A nanobody against an archaeal ribosomal protein eL30

A loop proline, set among hydrophobic side chains from a neighbouring strand and helix, marked the site studied here. The target was large ribosomal subunit protein eL30 from a Candidatus Bathyarchaeota archaeon, and the binder was a 125-residue nanobody (VHH).

Target sequence: MSTVEISRSILNAVRTGRVYIGSKSTLKSVMFRRVRLVILAENTPKDLADSISYYCKLAGIPIYIYKGSSIELGRVCGKPFPVSALGIRDPGDSNILELVSMELG

Starting nanobody: EVQLVESGGGLVQPGGSLRLSCAASGVTFSNNMMGWFRQAPGKGREFVATHSTFAGTERTNYADSVKGRFTISRDNAGNSVYLQMNSLRAEDTAVYYCLFRELVIYPDEPPKSYWGQGTQVTVSS

All structures and changes in binding were computed, and none was checked by experiment. Residues were numbered sequentially along each chain, not by an antibody convention. Each round made one or two replacements in the incumbent, the best design up to that point, and only an improved variant took its place.

Round 1. F54M replaced a CDR2 phenylalanine that lay against target Leu37, Pro62, Val100, Ser101 and Leu104. Its predicted effect was to weaken binding greatly. The variant could not be placed reliably on the target. Methionine is also hydrophobic, but its flexible chain probably filled this patch less well than a flat, rigid ring.

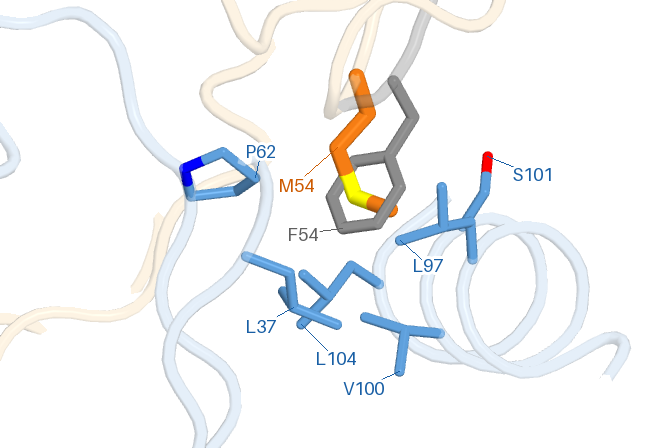
F54M beside target Leu37, Pro62, Val100 and Leu104, with the old side chain gray, the new one orange and target residues blue. Here and below, any dashes link polar atoms that lie close in one sampled model; the text follows the consensus of the predictions, so the two can differ.

Round 2. S52E changed a CDR2 serine that grazed target Ser101, and E109L changed a CDR3 glutamate paired with target Lys57. Our model estimated that the two diminished binding. No dependable complex emerged. Either the removal of the salt bridge or the new negative charge near the target's last helix could have been responsible.

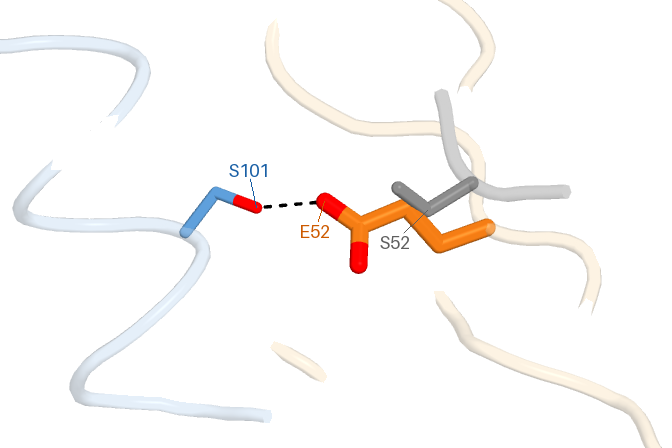
S52E beside target Ser101.

Round 3. P107F replaced a CDR3 proline resting on target Ser53. Carrying it, the binder was expected to attach about as firmly as before, and the starting design remained the incumbent. The ring lay against target Ala49 instead, while binder Glu109 lost its salt bridge to target Lys57. The extra bulk apparently traded contacts without net benefit.

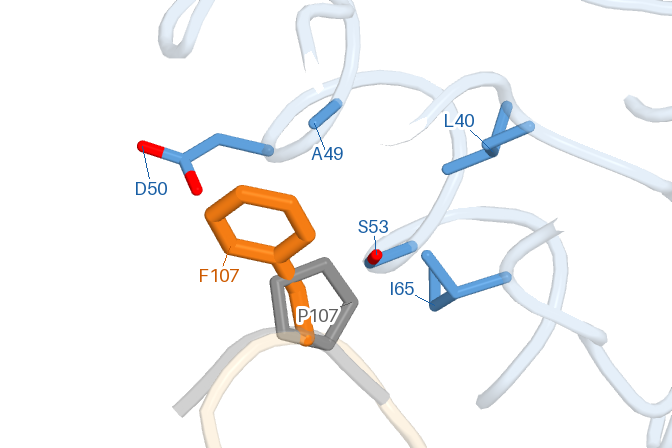
P107F among target Leu40, Ala49, Ser53 and Ile65.

Round 4. F54W enlarged the ring on the hydrophobic patch around target Pro62. Y106N removed a CDR3 tyrosine that touched target Cys56, Lys57 and Ile63 and hydrogen-bonded to the Ile61 backbone. The variant was predicted to lose much of its affinity. Its placement was uncertain. Tryptophan may have been too bulky or asparagine too small, but the effects were not separated.

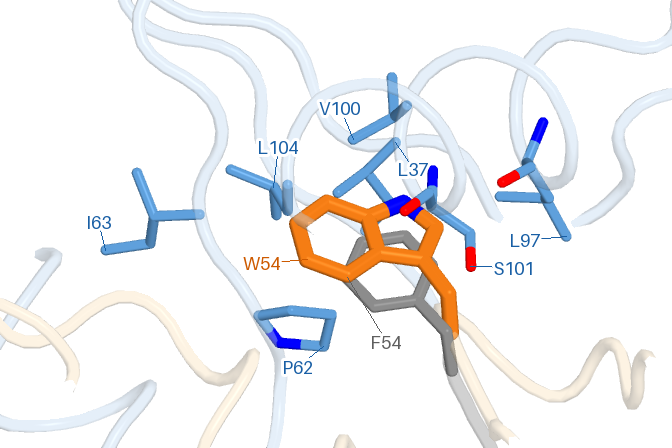
F54W, overlaid on the incumbent's pose, with target Leu37, Pro62, Val100 and Leu104.

Round 5. A55L enlarged a CDR2 alanine that touched target Arg36 and Leu97 and hydrogen-bonded to Arg36 through its backbone. Y106F removed the hydroxyl from the tyrosine bonded to target Ile61. Their computed effect was to weaken binding severely. No trustworthy structure was obtained. Crowding by leucine and loss of the hydroxyl were both plausible causes.

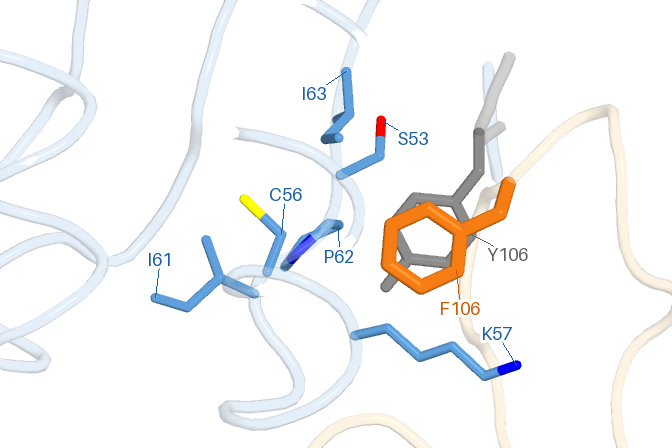
Y106F among target Cys56, Lys57, Ile61 and Ile63.

Round 6. N31D altered a CDR1 asparagine that hydrogen-bonded to the backbone of target Gly60 and leaned on Pro62. Our model estimated that it sharply diminished binding. The binder had no well-defined position. Aspartate has nearly the shape of asparagine, so the loss probably reflected the missing amide donor or the cost of burying a charge against this loop.

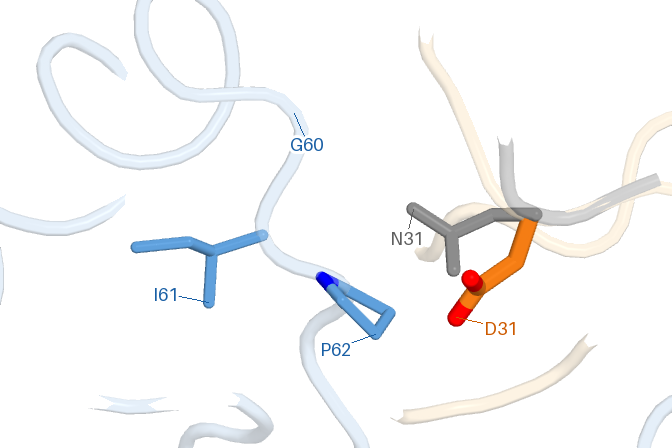
N31D, overlaid on the incumbent's pose, with target Gly60, Ile61 and Pro62.

Round 7. S52R lengthened the serine at the edge of target Ser101, and P107L replaced the proline on target Ser53. Carrying both, the binder was predicted to attach more firmly, and it became the incumbent. Leu107 reached target Ala49, Ser53 and Ile65, whereas Arg52 only brushed target Ser101, Met102 and Gly105. Binder Phe54 gained contact with target Leu97, and binder Arg59 left target Met102 for a salt bridge with Glu98. The wider packing and new ion pair may have helped, although neither replacement could be credited alone. The bridge from binder Glu109 to target Lys57 disappeared again, suggesting that it was dispensable.

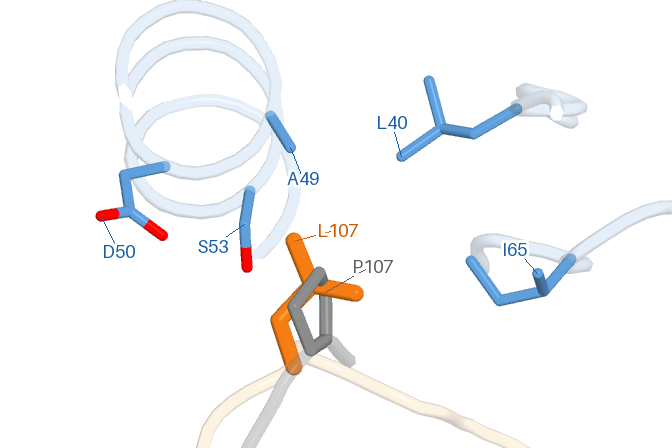
P107L among target Leu40, Ala49, Ser53 and Ile65.

Round 8. L103I moved the branch point of a CDR3 leucine lying against target Leu104. The variant was predicted to lose affinity and was set aside. Ile103 scarcely reached Leu104, which also lost its contact with binder Ile105 and its backbone hydrogen bond with binder Arg101. Binder Phe54 parted from target Leu97, although Arg52 gained a bond to the target Ser101 backbone. Branching nearer the main chain seemed to unsettle the neighbouring contacts.

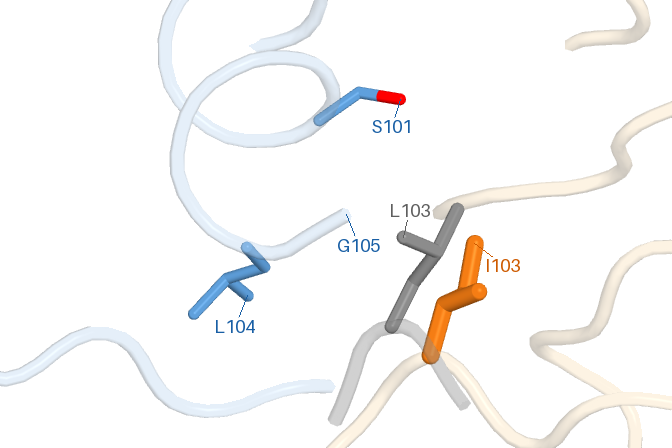
L103I beside target Ser101, Leu104 and Gly105.

Round 9. G56P replaced a CDR2 glycine in marginal contact with target Arg36. Its modelled effect was to weaken binding greatly. No reliable complex was found. So small a contact did not explain the loss, but proline may have forbidden a backbone conformation that positioned binder Phe54 and Ala55.

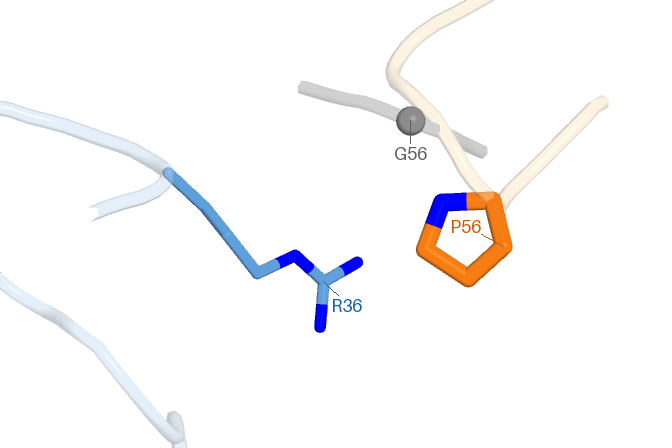
G56P beside target Arg36.

Round 10. R101F replaced a CDR3 arginine that hydrogen-bonded to the backbone of target Leu104 and touched Gly105. Our model estimated that it diminished binding substantially. The new contacts could not be assigned with confidence. A phenyl ring cannot donate hydrogen bonds and was probably a poor partner for the backbone oxygens at the end of the target chain.

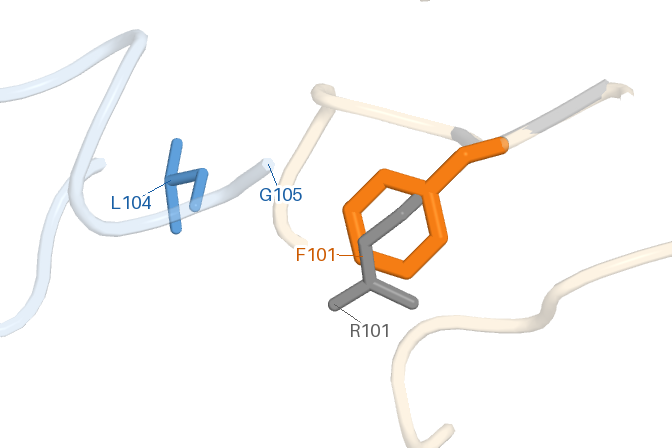
R101F, overlaid on the incumbent's pose, with target Leu104 and Gly105.

Round 11. Y106H changed the tyrosine that now touched target Cys56, Lys57, Ile61 and Ile63, bonded to the Ile61 backbone, and bonded through its own backbone to target Ser53. Carrying histidine, the binder was expected to attach far less firmly. Its orientation was unresolved. The smaller, more polar ring probably could not cover the same surface between helix and strand.

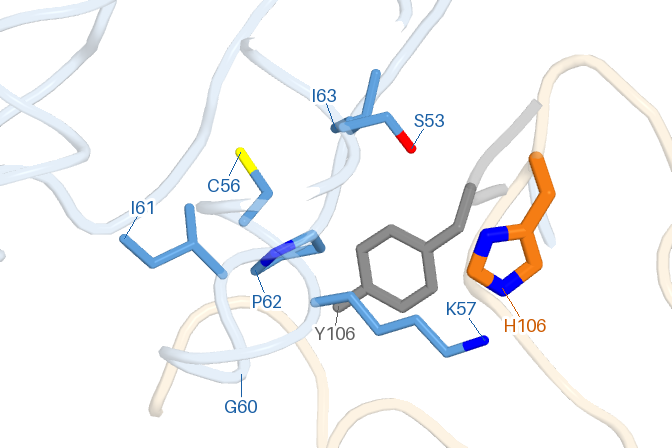
Y106H, overlaid on the incumbent's pose, with target Ser53, Cys56, Lys57, Ile61 and Ile63.

Round 12. F29I changed a CDR1 phenylalanine with no persistent target contact, and L103E changed the leucine against target Leu104. The variant was predicted to suffer a large loss of affinity. No convincing arrangement emerged. Glutamate probably suited its nonpolar neighbour poorly, although removing Phe29 could also have disturbed the shape of CDR1.

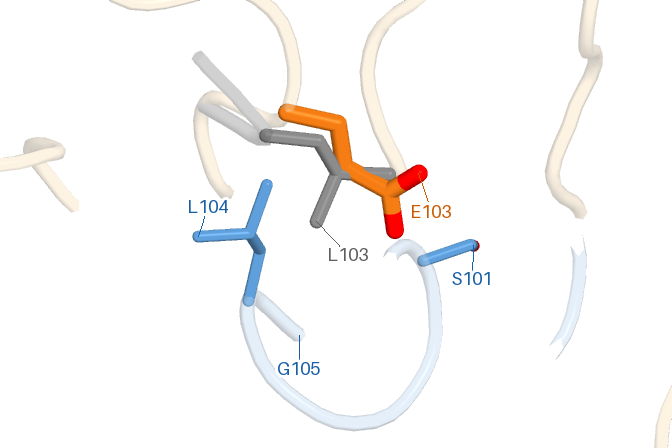
L103E, overlaid on the incumbent's pose, with target Ser101, Leu104 and Gly105.

Round 13. N31L and V104S, in CDR1 and CDR3, changed two residues that rested on target Pro62, the first also bonded to the Gly60 backbone. Their predicted effect was to weaken binding markedly. The complex could not be modelled reliably. Leucine lacked the hydrogen-bonding amide and serine offered less nonpolar cover for the proline, and either might have caused the loss.

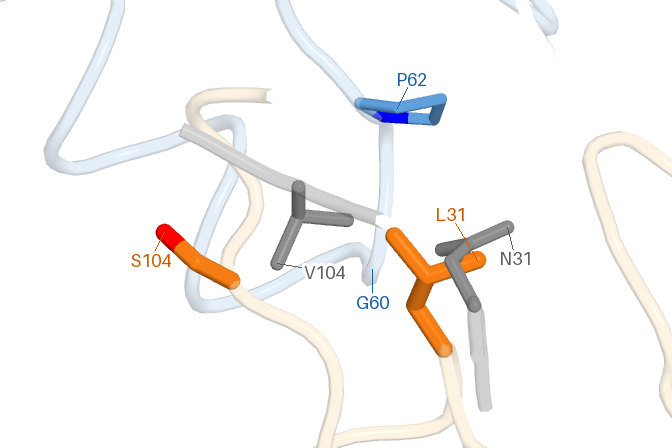
N31L and V104S beside target Gly60 and Pro62.

Round 14. T57D replaced a CDR2 threonine that skimmed target Arg36, and L107P restored proline where leucine had touched target Ala49, Ser53 and Ile65. Our model estimated that the pair boosted binding, and both were carried forward. Asp57 formed a salt bridge with target Arg36, while Pro107 touched target Ala49 and Ser53. Binder Ile105 gained a main-chain hydrogen bond with target Ile63, and binder Tyr106 left target Cys56. Binder Asp108 paired with target Lys46 but also approached the like-charged Asp50. Charge pairing at Arg36 was a plausible source of the gain, but the adjustment of CDR3 could also have contributed.

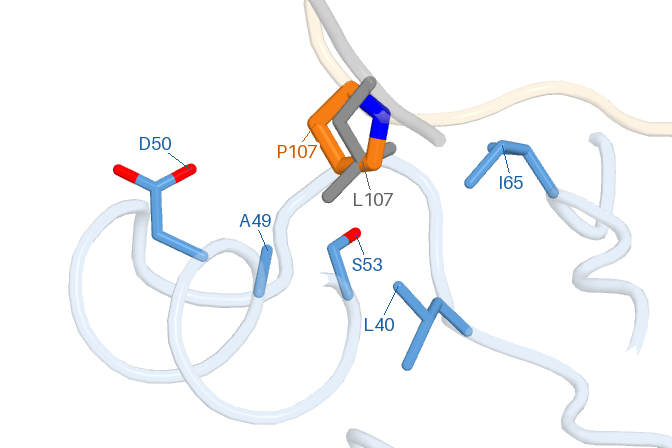
L107P among target Leu40, Ala49, Ser53 and Ile65.

Round 15. I105S shortened a CDR3 isoleucine that touched target Ile65 and Leu104 and shared a main-chain hydrogen bond with Ile63. Carrying serine, the binder was predicted to attach more firmly, and it became the incumbent. Ser105 kept that bond and added another to the backbone of target Ile65. Binder Met33 reached target Gly105, while binder Asp108 lost both its bridge to target Lys46 and its proximity to Asp50. A small hydroxyl side chain apparently suited the polar edge of this strand better than hydrophobic bulk did.

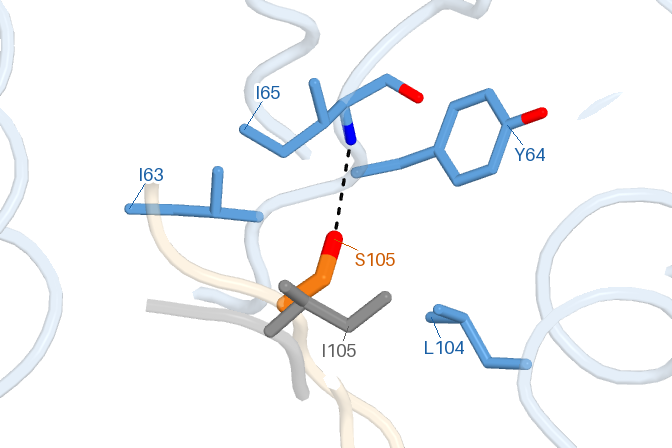
I105S beside target Ile63, Tyr64, Ile65 and Leu104.

Round 16. F54Q replaced the ring lying on target Pro62, Leu97, Val100, Ser101 and Leu104, and S105G removed the side chain bonded to target Ile65. The variant was computed to lose a great deal of affinity. It had no dependable placement. A polar amide on the hydrophobic patch, a missing hydroxyl and a more flexible CDR3 were all possible contributors.

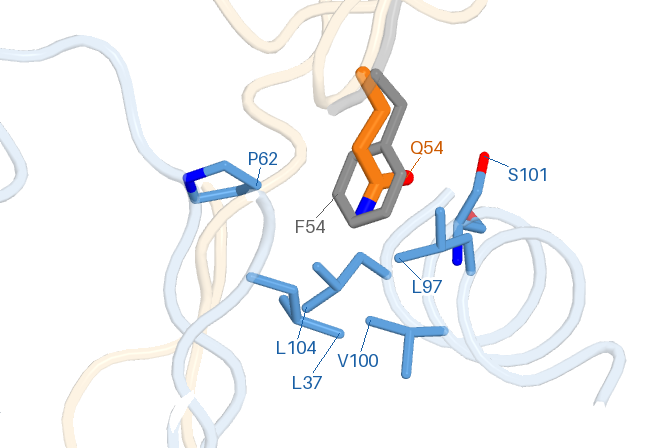
F54Q, overlaid on the incumbent's pose, with target Pro62, Leu97, Val100 and Leu104.

Round 17. F54G removed the same ring from the patch, and V104M lengthened the valine against target Pro62 and Ile63. Their modelled effect was to weaken binding drastically. The resulting geometry was too uncertain to interpret. Glycine presumably left the patch uncovered, and any separate effect of methionine remained unknown.

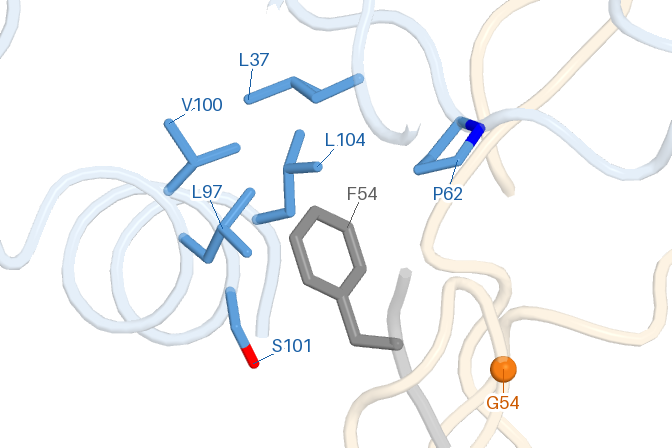
F54G, overlaid on the incumbent's pose, with target Pro62, Leu97, Val100 and Leu104.

Round 18. F54Y added a hydroxyl to the ring that touched target Pro62, Leu97, Val100, Ser101 and Leu104. Our model estimated that it diminished binding, and the incumbent was retained. Tyr54 kept all of these neighbours and also reached target Leu37, so the contacts did not explain the decline. The hydroxyl may have been costly to bury without a hydrogen-bond partner.

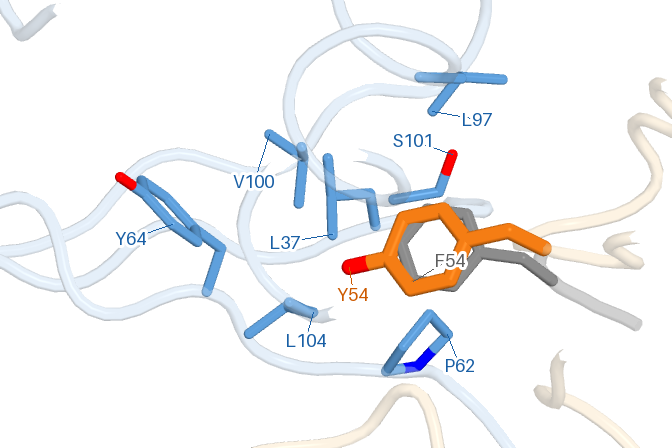
F54Y among target Leu37, Pro62, Tyr64, Val100 and Leu104.

The best design overall came from round 15 and was predicted to bind far better than the start, with a confidently modelled interface. It carried S52R, T57D and I105S, position 107 having returned to proline.

Final nanobody: EVQLVESGGGLVQPGGSLRLSCAASGVTFSNNMMGWFRQAPGKGREFVATHRTFAGDERTNYADSVKGRFTISRDNAGNSVYLQMNSLRAEDTAVYYCLFRELVSYPDEPPKSYWGQGTQVTVSS

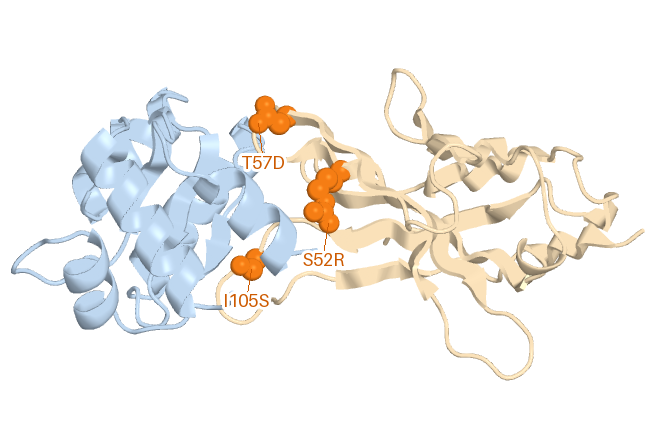
The final complex, with the target pale blue, the binder pale orange and side chains that differ from the start as orange spheres.

Taken together, the predictions favored closely fitted nonpolar side chains around target Pro62 and the last helix. Binder position 54 did best with phenylalanine, which outperformed both methionine and tyrosine in single replacements. Position 103 favored leucine over isoleucine against target Leu104, and position 106 favored tyrosine over histidine beside target Lys57 and Ile63. Binder Ala55 and Val104 completed the packing, although they were changed only alongside other residues.

Around this core, the predictions favored hydrogen-bond donors facing the target backbone: binder Asn31 at Gly60, Arg101 at Leu104 and Gly105, and Ser105 along the strand at Ile63 and Ile65. The best design also paired binder Asp57 with target Arg36 and binder Arg59 with target Glu98, though neither bridge, nor Arg52, was tested alone. Position 107 appeared comparatively tolerant. The changes to avoid were a charge in place of the Asn31 amide, a nonpolar ring in place of Arg101, proline in place of Gly56, and even modest reshaping of Phe54, Leu103 or Tyr106.